Target: bacterial 2-C-methyl-D-erythritol 2,4-cyclodiphosphate synthase.

Target sequence: MVSVRIGQGFDVHAFDEGDHVMLGGVAIPHSHGLKAHSDGDVALHALSDALLGALALGDIGHHFPDTDPQWRGADSGQLLTAIYSSILDAGWRLGNADLTVICQAPKLAPHILAMRERIAALLQCEQGQVSVKATTTEKLGFTGRKEGIAVQAVVLLESQ

Starting minibinder sequence: SAAQERLIAKIIDAILRAFIQNTAYKADKLEAALREGAPAAERRYLAEGLEEAYKGSRGFYDYNRDVPFTPDTLRRLRAITRRFFAVMAEYRRQ

Predicted starting complex, target first:
């Protein structure tokens, strides 16, 4: 009998000095970077939180905001794979993941496929199990003012 | 529950191992640059990266020090700590 669990993660990073943003494991050229103690990959952080949330470990996820010094020097891809490997060992696997990246800029459409490919590789799954979508907020709010990037991630885990 | 607490501890242990692995990677890069006589600006950039990665490993451990990390992970943390100081000492000599 297969059990399922859903998890959701949401993360936001402000823009800072830089010449690219890391999103979904992909370096995307931009006039700014993201403010973070880690590599600033807000999409992989939201995805990590979603994985933890699916197993009701959300307290750990809430203690890992990217502005927290404990994440100093972190590689977001390596952290994601460490979390997912532990989930696999606990008898769960990814059913699918669905991410929404919210920003006014940079344009993400040319990079969606690369993000899906990278995330699928990190989660040892097929590209068809990973959806990445980009949207704006119609110039409203902090994302519309180009103050930062927000990401929401949803995952389904299936018992093995 | 006790099962959830064990899973949390395993995840935290795995995360510390990932920090240590990243620190080792950065140490490899700086060591190579030192052996090859890389330009001073490149060596400085790599040293800053290694220092940042090591502080991350140490900071994550300190933040979670009440977690029962596995003996293997603690052994790796001690080893990467010794390596960090040795590589940084070599960097400073050059």
């Amino acid at each position: 009998m297969v059990s399922v669990r859903i998890g959701q993660g949401f993360d936001v990073h402000a823009f800072d000095e830089g010449d690219h943003v890391m999103l979904g494991g992909v370096a995307i050229p931009h006039s700014h970077g993201l403010k973070a103690h880690s590599d600033g990959d807000v999409a992989l952080h939201a995805l990590s939180d979603a994985l933890l949330g699916a197993l009701a470990l959300g307290d750990i996820g809430h203690h890992f905001p990217d502005t927290d010094p404990q994440w100093r020097g972190a590689d977001s891809g390596q952290l994601l794979t460490a979390i997912y490997s532990s989930i696999l060992d606990a008898g769960w696997r990814l059913g699918n993941a669905d991410l929404t990246v919210i920003c006014q800029a940079p344009k993400l459409a040319p990079h969606i496929l690369a993000m899906r490919e990278r995330i699928a590789a990190l989660l040892q799954c097929e590209q068809g199990q990973v959806s990445v979508k980009a949207t704006t907020t119609e110039k409203l709010g902090f994302t519309g003012r180009k103050e930062g990037i927000a990401v929401q991630a949803v995952v389904l885990l299936e018992s093995q | 529950s006790a099962a959830q607490e064990r899973l949390i501890a395993k995840i935290i242990d795995a995360i510390l191992r990932a920090f240590i692995q990243n620190t080792a990677y950065k140490a490899d890069k700086l060591e190579a640059a030192l052996r090859e006589g890389a330009p001073a600006a490149e060596r400085r950039y790599l040293a800053e990266g290694l220092e940042e990665a090591y502080k991350g490993s140490r900071g994550f451990y300190d933040y979670n020090r009440d977690v029962p990390f596995t003996p293997d992970t603690l052994r790796r943390l001690r080893a990467i700590t010794r390596r960090f100081f040795a590589v940084m000492a070599e960097y400073r000599r050059q």

All structures and binding changes described here were predicted computationally, not measured.

## Variant 1

Ile15→Arg and Ala18→Leu were made in helix 1 of the starting binder, the initial template. Ile15 had contacted target Trp71 and Ile83, and Ala18 target Gln78. The variant was predicted to bind far more weakly. It could not be placed reliably on the target, plausibly because arginine brought charge into a hydrophobic patch, although the larger leucine may also have contributed.

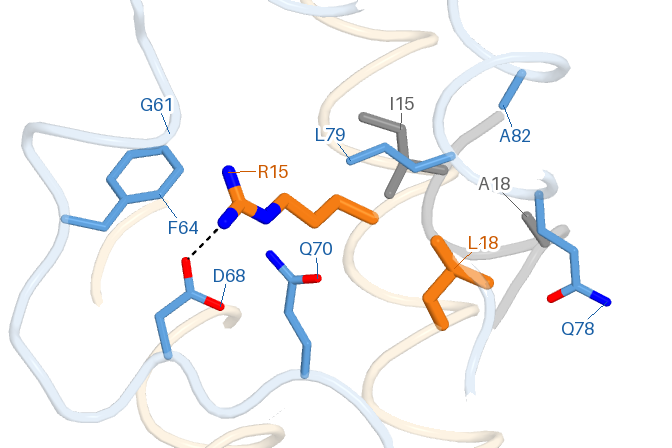
Ile15→Arg and Ala18→Leu near target Phe64, Gln78 and Leu79, with old side chains gray, new ones orange and target residues blue. Here and below, any dashes link polar atoms that lie close in one sampled model; the text counts only contacts that most of the models share.

## Variant 2

This variant combined Ile8→Leu, Ile11→Val and Ala18→Glu. In the template, Ile8 lay against target Leu57 and Ile60, Ile11 against target Leu52 and Ser86, and Ala18 against target Gln78. The combination was computed to be unfavorable. Leu8 exchanged target Ile60 for His63, Val11 exchanged target Leu52 for Ile83, and Glu18 made only glancing contact, suggesting a poorer fit along helix 1.

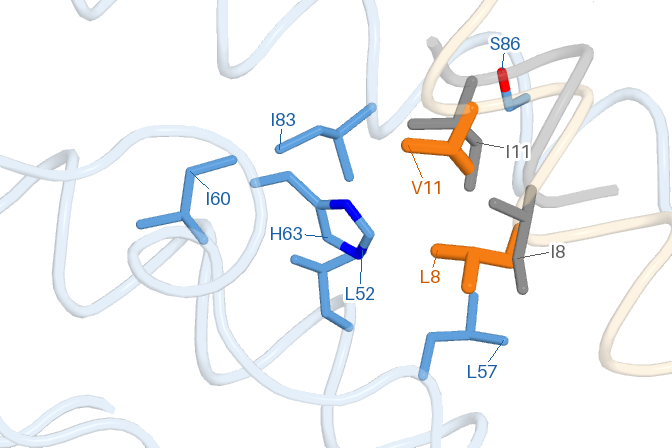
Ile8→Leu and Ile11→Val with target Leu52, Leu57, Ile60, His63, Ile83 and Ser86.

## Variant 3

Phe19→Gly was joined by Glu52→Lys and Lys55→Arg in helix 2. Phe19 had touched target Trp71, Ala74 and Leu79, while Glu52 formed a salt bridge with target Arg72 and Lys55 lay near that same positive charge. The mutations were predicted to be strongly deleterious. No dependable binding mode emerged; loss of the aromatic ring and charge reversal beside target Arg72 were both possible causes.

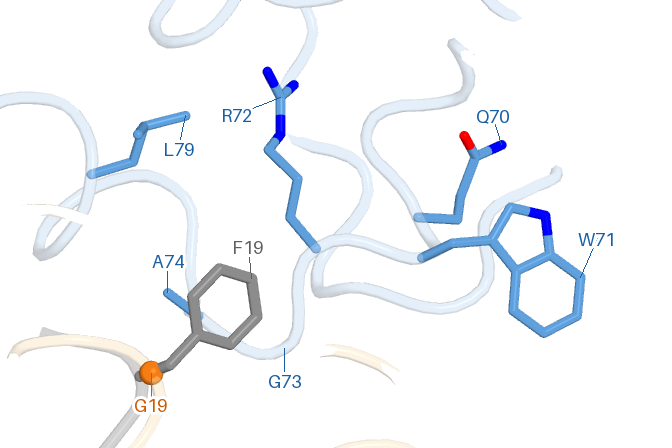
Phe19→Gly with target Trp71, Ala74 and Leu79.

## Variant 4

Ile11→Val, Phe19→Arg and Asn22→Thr were introduced together. Ile11 had met target Leu52 and Ser86, Phe19 had met target Trp71, Ala74 and Leu79, and Asn22 had hydrogen-bonded to the target Gly73 backbone. This design was predicted to bind more weakly. Arg19 hydrogen-bonded to the backbone of target Gln70 and Arg72, and Thr22 to target Gln78, but these polar interactions apparently did not repay the lost nonpolar contact.

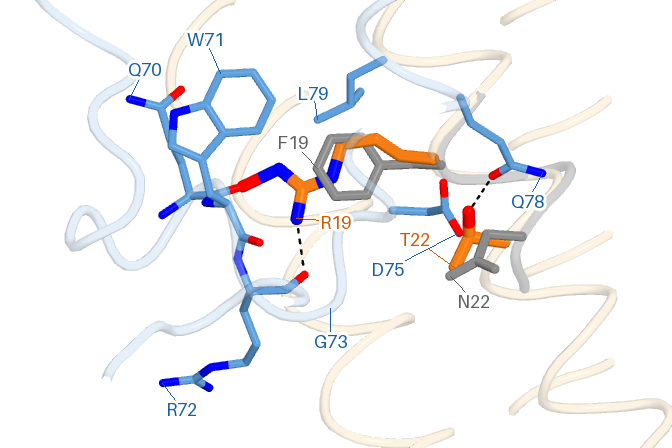
Phe19→Arg and Asn22→Thr with target Gln70, Trp71, Arg72 and Gln78.

## Variant 5

Gln4→His accompanied Ile11→Val and Asn22→Thr. Gln4 had only grazed target Leu55, Ala56 and Leu57; Ile11 contacted target Leu52 and Ser86, and Asn22 target Gly73. The set was predicted to be neutral, and the template was retained. His4 reached target Ala56, Val11 met target Ile60, and Thr22 hydrogen-bonded to target Gln78 and the Asp75 backbone. Tolerance of the mutations shared with variant 4 pointed to Arg19 as the likely liability there.

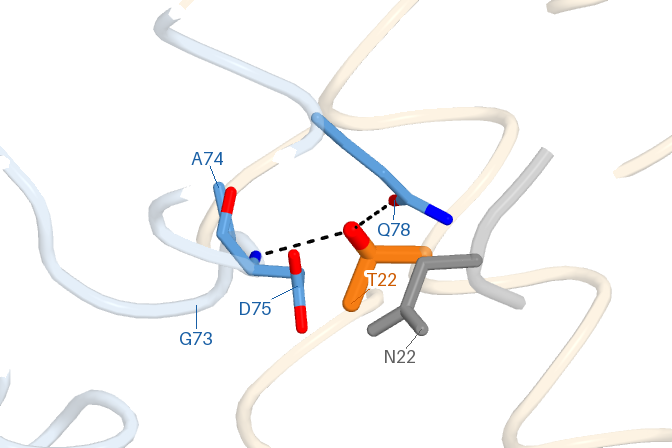
Asn22→Thr with target Gly73, Ala74, Asp75 and Gln78.

## Variant 6

Ile8→Tyr and Ile12→Val altered successive turns of helix 1. Both isoleucines had touched target Ile60, and Ile8 also target Leu57. The variant was predicted to bind more tightly and became the template. Those contacts persisted, while binder Ile11 gained target Ile60, binder Ile15 gained target Leu79, and binder Phe60 traded target Phe64 for Trp71. Pairing a larger side chain with a smaller one may have seated the helix better.

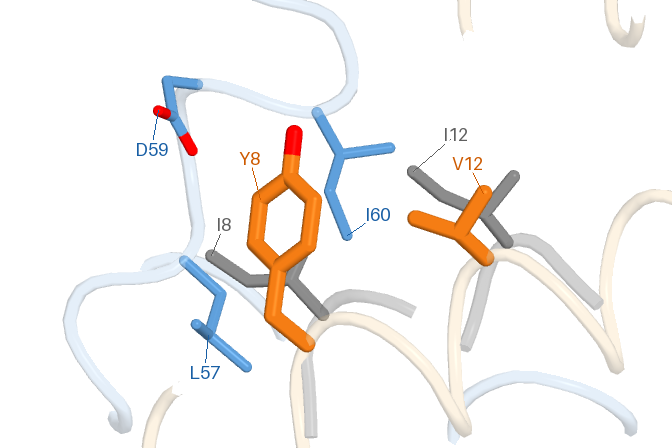
Ile8→Tyr and Ile12→Val with target Leu57, Asp59 and Ile60.

## Variant 7

Phe19→Tyr was paired with Gly56→Asn in helix 2. Phe19 had rested against target Trp71 and Ala74, whereas Gly56 scarcely reached target Arg72. The pair was computed to be unfavorable. Tyr19 and Asn56 hydrogen-bonded to the backbone of target Trp71 and Arg72, respectively, but binder Phe60 lost target Trp71. The new polar groups may have cost more to desolvate than their bonds returned.

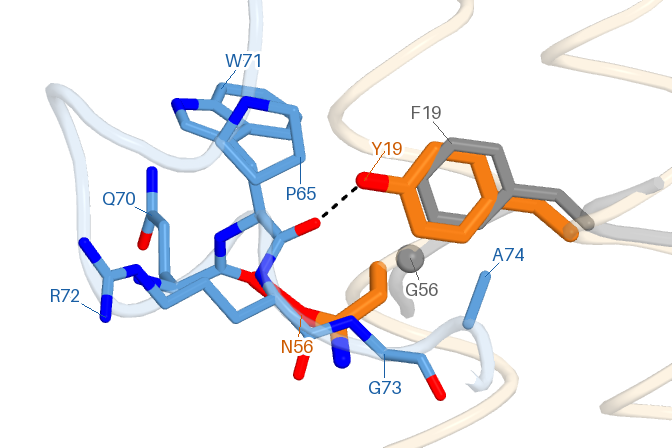
Phe19→Tyr and Gly56→Asn with target Trp71, Arg72 and Ala74.

## Variant 8

Leu7→Arg replaced a helix 1 residue that lay against target Leu57 and Ala90. This single mutation was predicted to be highly deleterious. The complex could not be modelled with confidence, probably because a long, charged side chain was ill suited to this nonpolar site.

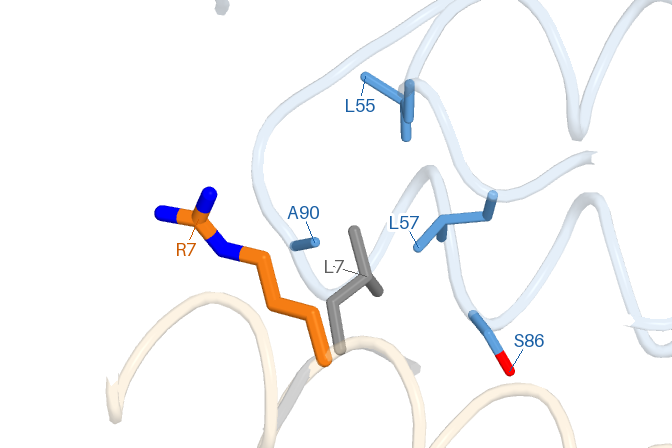
Leu7→Arg, superimposed on the template's pose, with target Leu55, Leu57, Ser86 and Ala90.

## Variant 9

Leu7→Val changed the same contact with target Leu57 and Ala90. The resulting binder was predicted to bind much more weakly. Val7 kept target Ala90 but not Leu57, and binder Lys10 lost its salt bridge to target Asp89. Hydrophobicity alone therefore seemed insufficient, with leucine's reach also mattering.

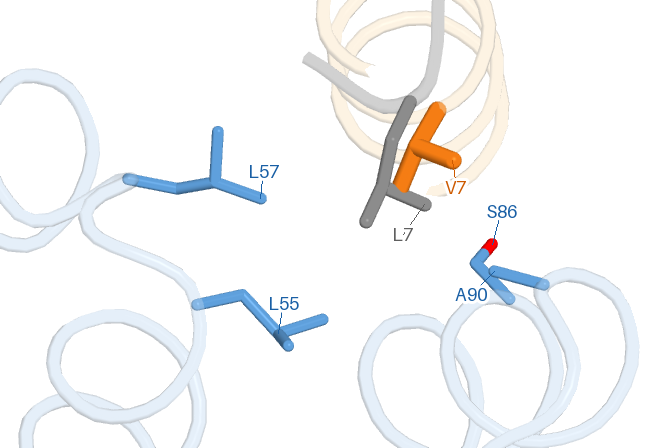
Leu7→Val with target Leu55, Leu57, Ser86 and Ala90.

## Variant 10

Tyr25→Glu changed a helix 1 residue with no persistent target contact. The mutation was predicted to be beneficial and was carried into the template. Glu25 hydrogen-bonded to target Gln78, and binder Asn64 to target Gln70, although binder Lys10 lost its salt bridge to target Asp89. The carboxylate probably offered the glutamine amide a better partner than tyrosine had.

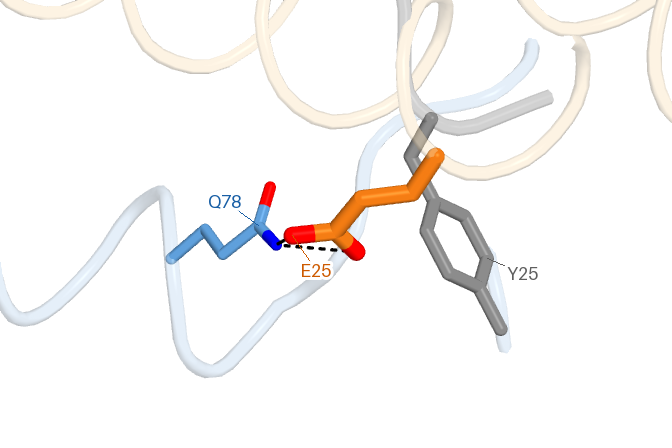
Tyr25→Glu with target Gln78.

## Variant 11

Gln4→His, Glu52→Tyr and Lys55→Arg were combined. In this template, Gln4 hydrogen-bonded to the backbone of target Leu55 and Ala56 and touched target Leu57; Glu52 was salt-bridged to target Arg72, with binder Lys55 nearby. Computed to be favorable, the variant became the template. His4 contacted target Ala56 and Leu57, Tyr52 lay against target His37 and Arg72, and Arg55 only brushed the latter. Binder Lys10 and Lys26 gained salt bridges to target Asp89 and Asp39, respectively. Broader packing and less charge repulsion may have helped, but no mutation was tested alone.

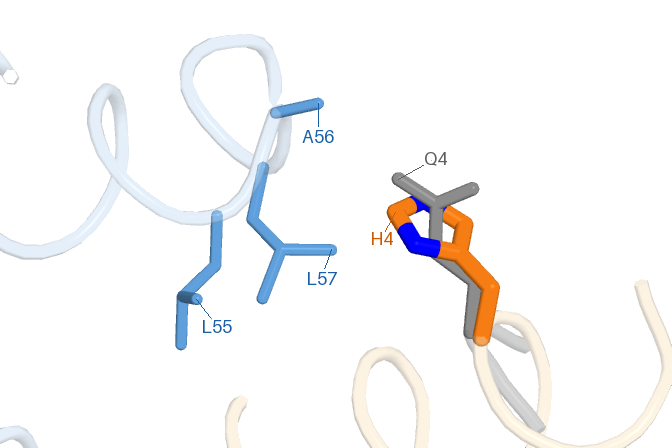
Gln4→His with target Leu55, Ala56 and Leu57.

## Variant 12

Ala53→Gly removed a helix 2 methyl group from a residue in marginal contact with target Gly73. The change was computed to be strongly unfavorable. Gly53 remained peripheral, so its own contacts did not explain the result. Elsewhere, losses included binder Ile15 with target Trp71 and binder Lys26 with target Asp39. Glycine's flexibility may have destabilized the helix and shifted the interface.

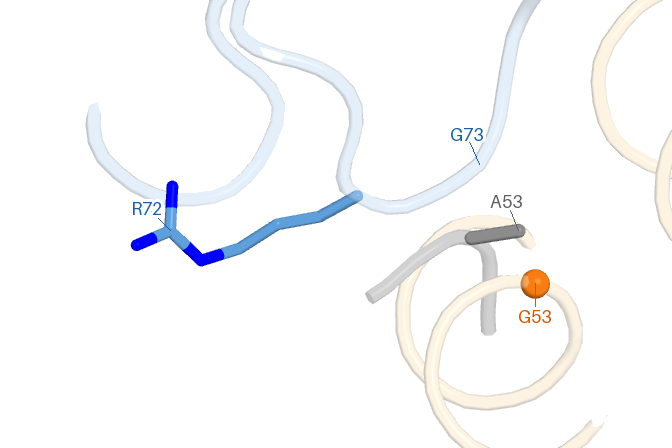
Ala53→Gly with target Arg72 and Gly73.

## Variant 13

Ala53→Lys and Gly56→Ala enlarged residues that had skimmed target Gly73 and, for Gly56, target Arg72. Together they were predicted to be markedly deleterious. Lys53 hydrogen-bonded to the target Gly73 backbone, while binder Asn22 lost its bond there and binder Lys26 lost target Asp39. Added bulk may have crowded this target loop.

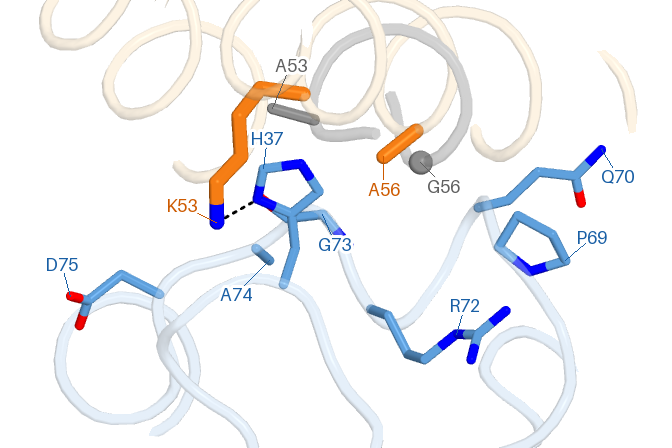
Ala53→Lys and Gly56→Ala with target Gln70, Arg72 and Gly73.

## Variant 14

Phe19→Arg and Asn22→Thr were combined with the reversion Tyr52→Glu. Phe19 had contacted target Trp71, Gly73 and Ala74, Asn22 target Gly73 and Asp75, and Tyr52 target His37 and Arg72. The variant was predicted to bind more weakly than the template. Arg19 and Thr22 made the hydrogen bonds seen in variant 4, but Glu52 hardly engaged the target and did not recover its salt bridge. Replacing either aromatic ring with a charge could have accounted for the decline.

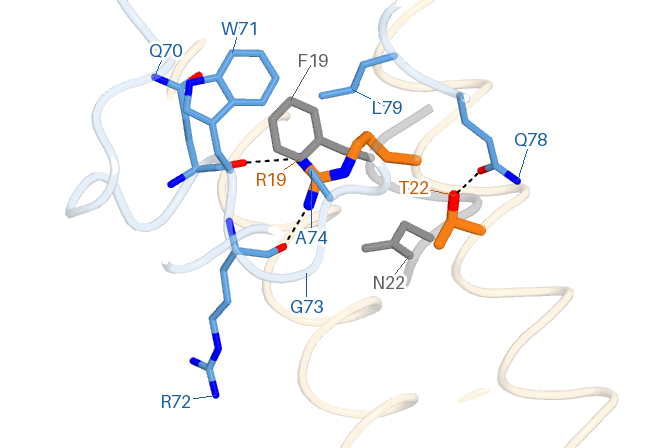
Phe19→Arg and Asn22→Thr with target Gln70, Trp71, Arg72, Ala74 and Gln78.

## Variant 15

Ile15→Leu, Tyr52→Phe and Tyr63→Phe were made together. Ile15 had touched target Trp71, Leu79 and Ile83, and Tyr52 target His37 and Arg72. Tyr63, in helix 2, had hydrogen-bonded to the target His63 backbone and lain along target His63, Phe64 and Pro65. The set was computed to be highly unfavorable. Leu15 lost target Trp71, Phe52 lost target His37, and Phe63 kept no stable contact. The tyrosine hydroxyls and isoleucine's branching may each have mattered, but their effects were not separated.

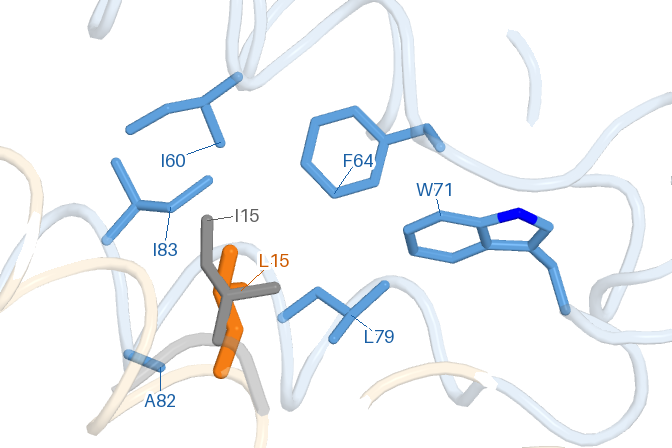
Ile15→Leu with target Trp71, Leu79 and Ile83.

## Final design and target preferences

Variant 11 was the best design overall, carrying Gln4→His, Ile8→Tyr, Ile12→Val, Tyr25→Glu, Glu52→Tyr and Lys55→Arg. It was predicted to bind far more tightly than the starting binder, with a confidently modelled interface.

Final sequence: SAAHERLYAKIVDAILRAFIQNTAEKADKLEAALREGAPAAERRYLAEGLEYAYRGSRGFYDYNRDVPFTPDTLRRLRAITRRFFAVMAEYRRQ

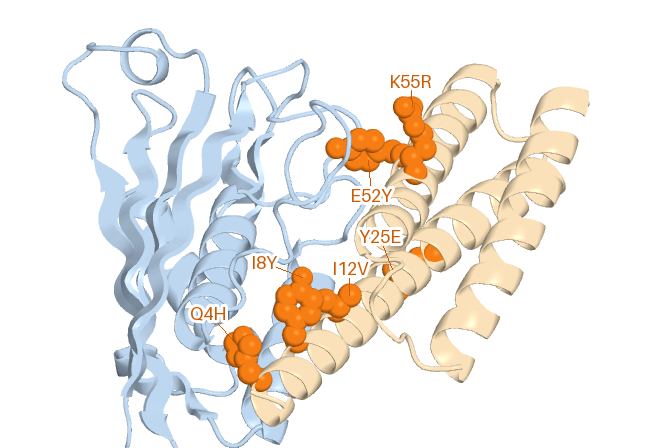
The final complex, with the target pale blue, the binder pale orange and side chains that differ from the start as orange spheres.

The predictions favored a hydrophobic face on binder helix 1: leucine at 7 spanning target Leu57 and Ala90, tyrosine at 8 with valine at 12 over target Ile60, isoleucine at 15 and phenylalanine at 19 against target Trp71, and an aliphatic residue at 11. Polar contacts flanked this face, with binder Asn22 and Glu25 hydrogen-bonding to target Gly73 and Gln78, and binder Lys10 and Lys26 pairing with target Asp89 and Asp39. On helix 2, they favored tyrosine at 52 against target His37 and Arg72, alanine at 53, and phenylalanine at 60 with tyrosine at 63 near target Phe64. Of the adopted mutations, only Tyr25→Glu was assessed alone.

The clearest changes to avoid were charge or a shorter side chain at binder position 7 and glycine at 53. Combined mutations also argued against replacing binder Ile15 or Phe19, enlarging positions 53 and 56, and removing the hydroxyls at 52 and 63. New hydrogen bonds to the backbone of the target loop around Arg72 did not improve predicted binding when existing contacts were lost in exchange.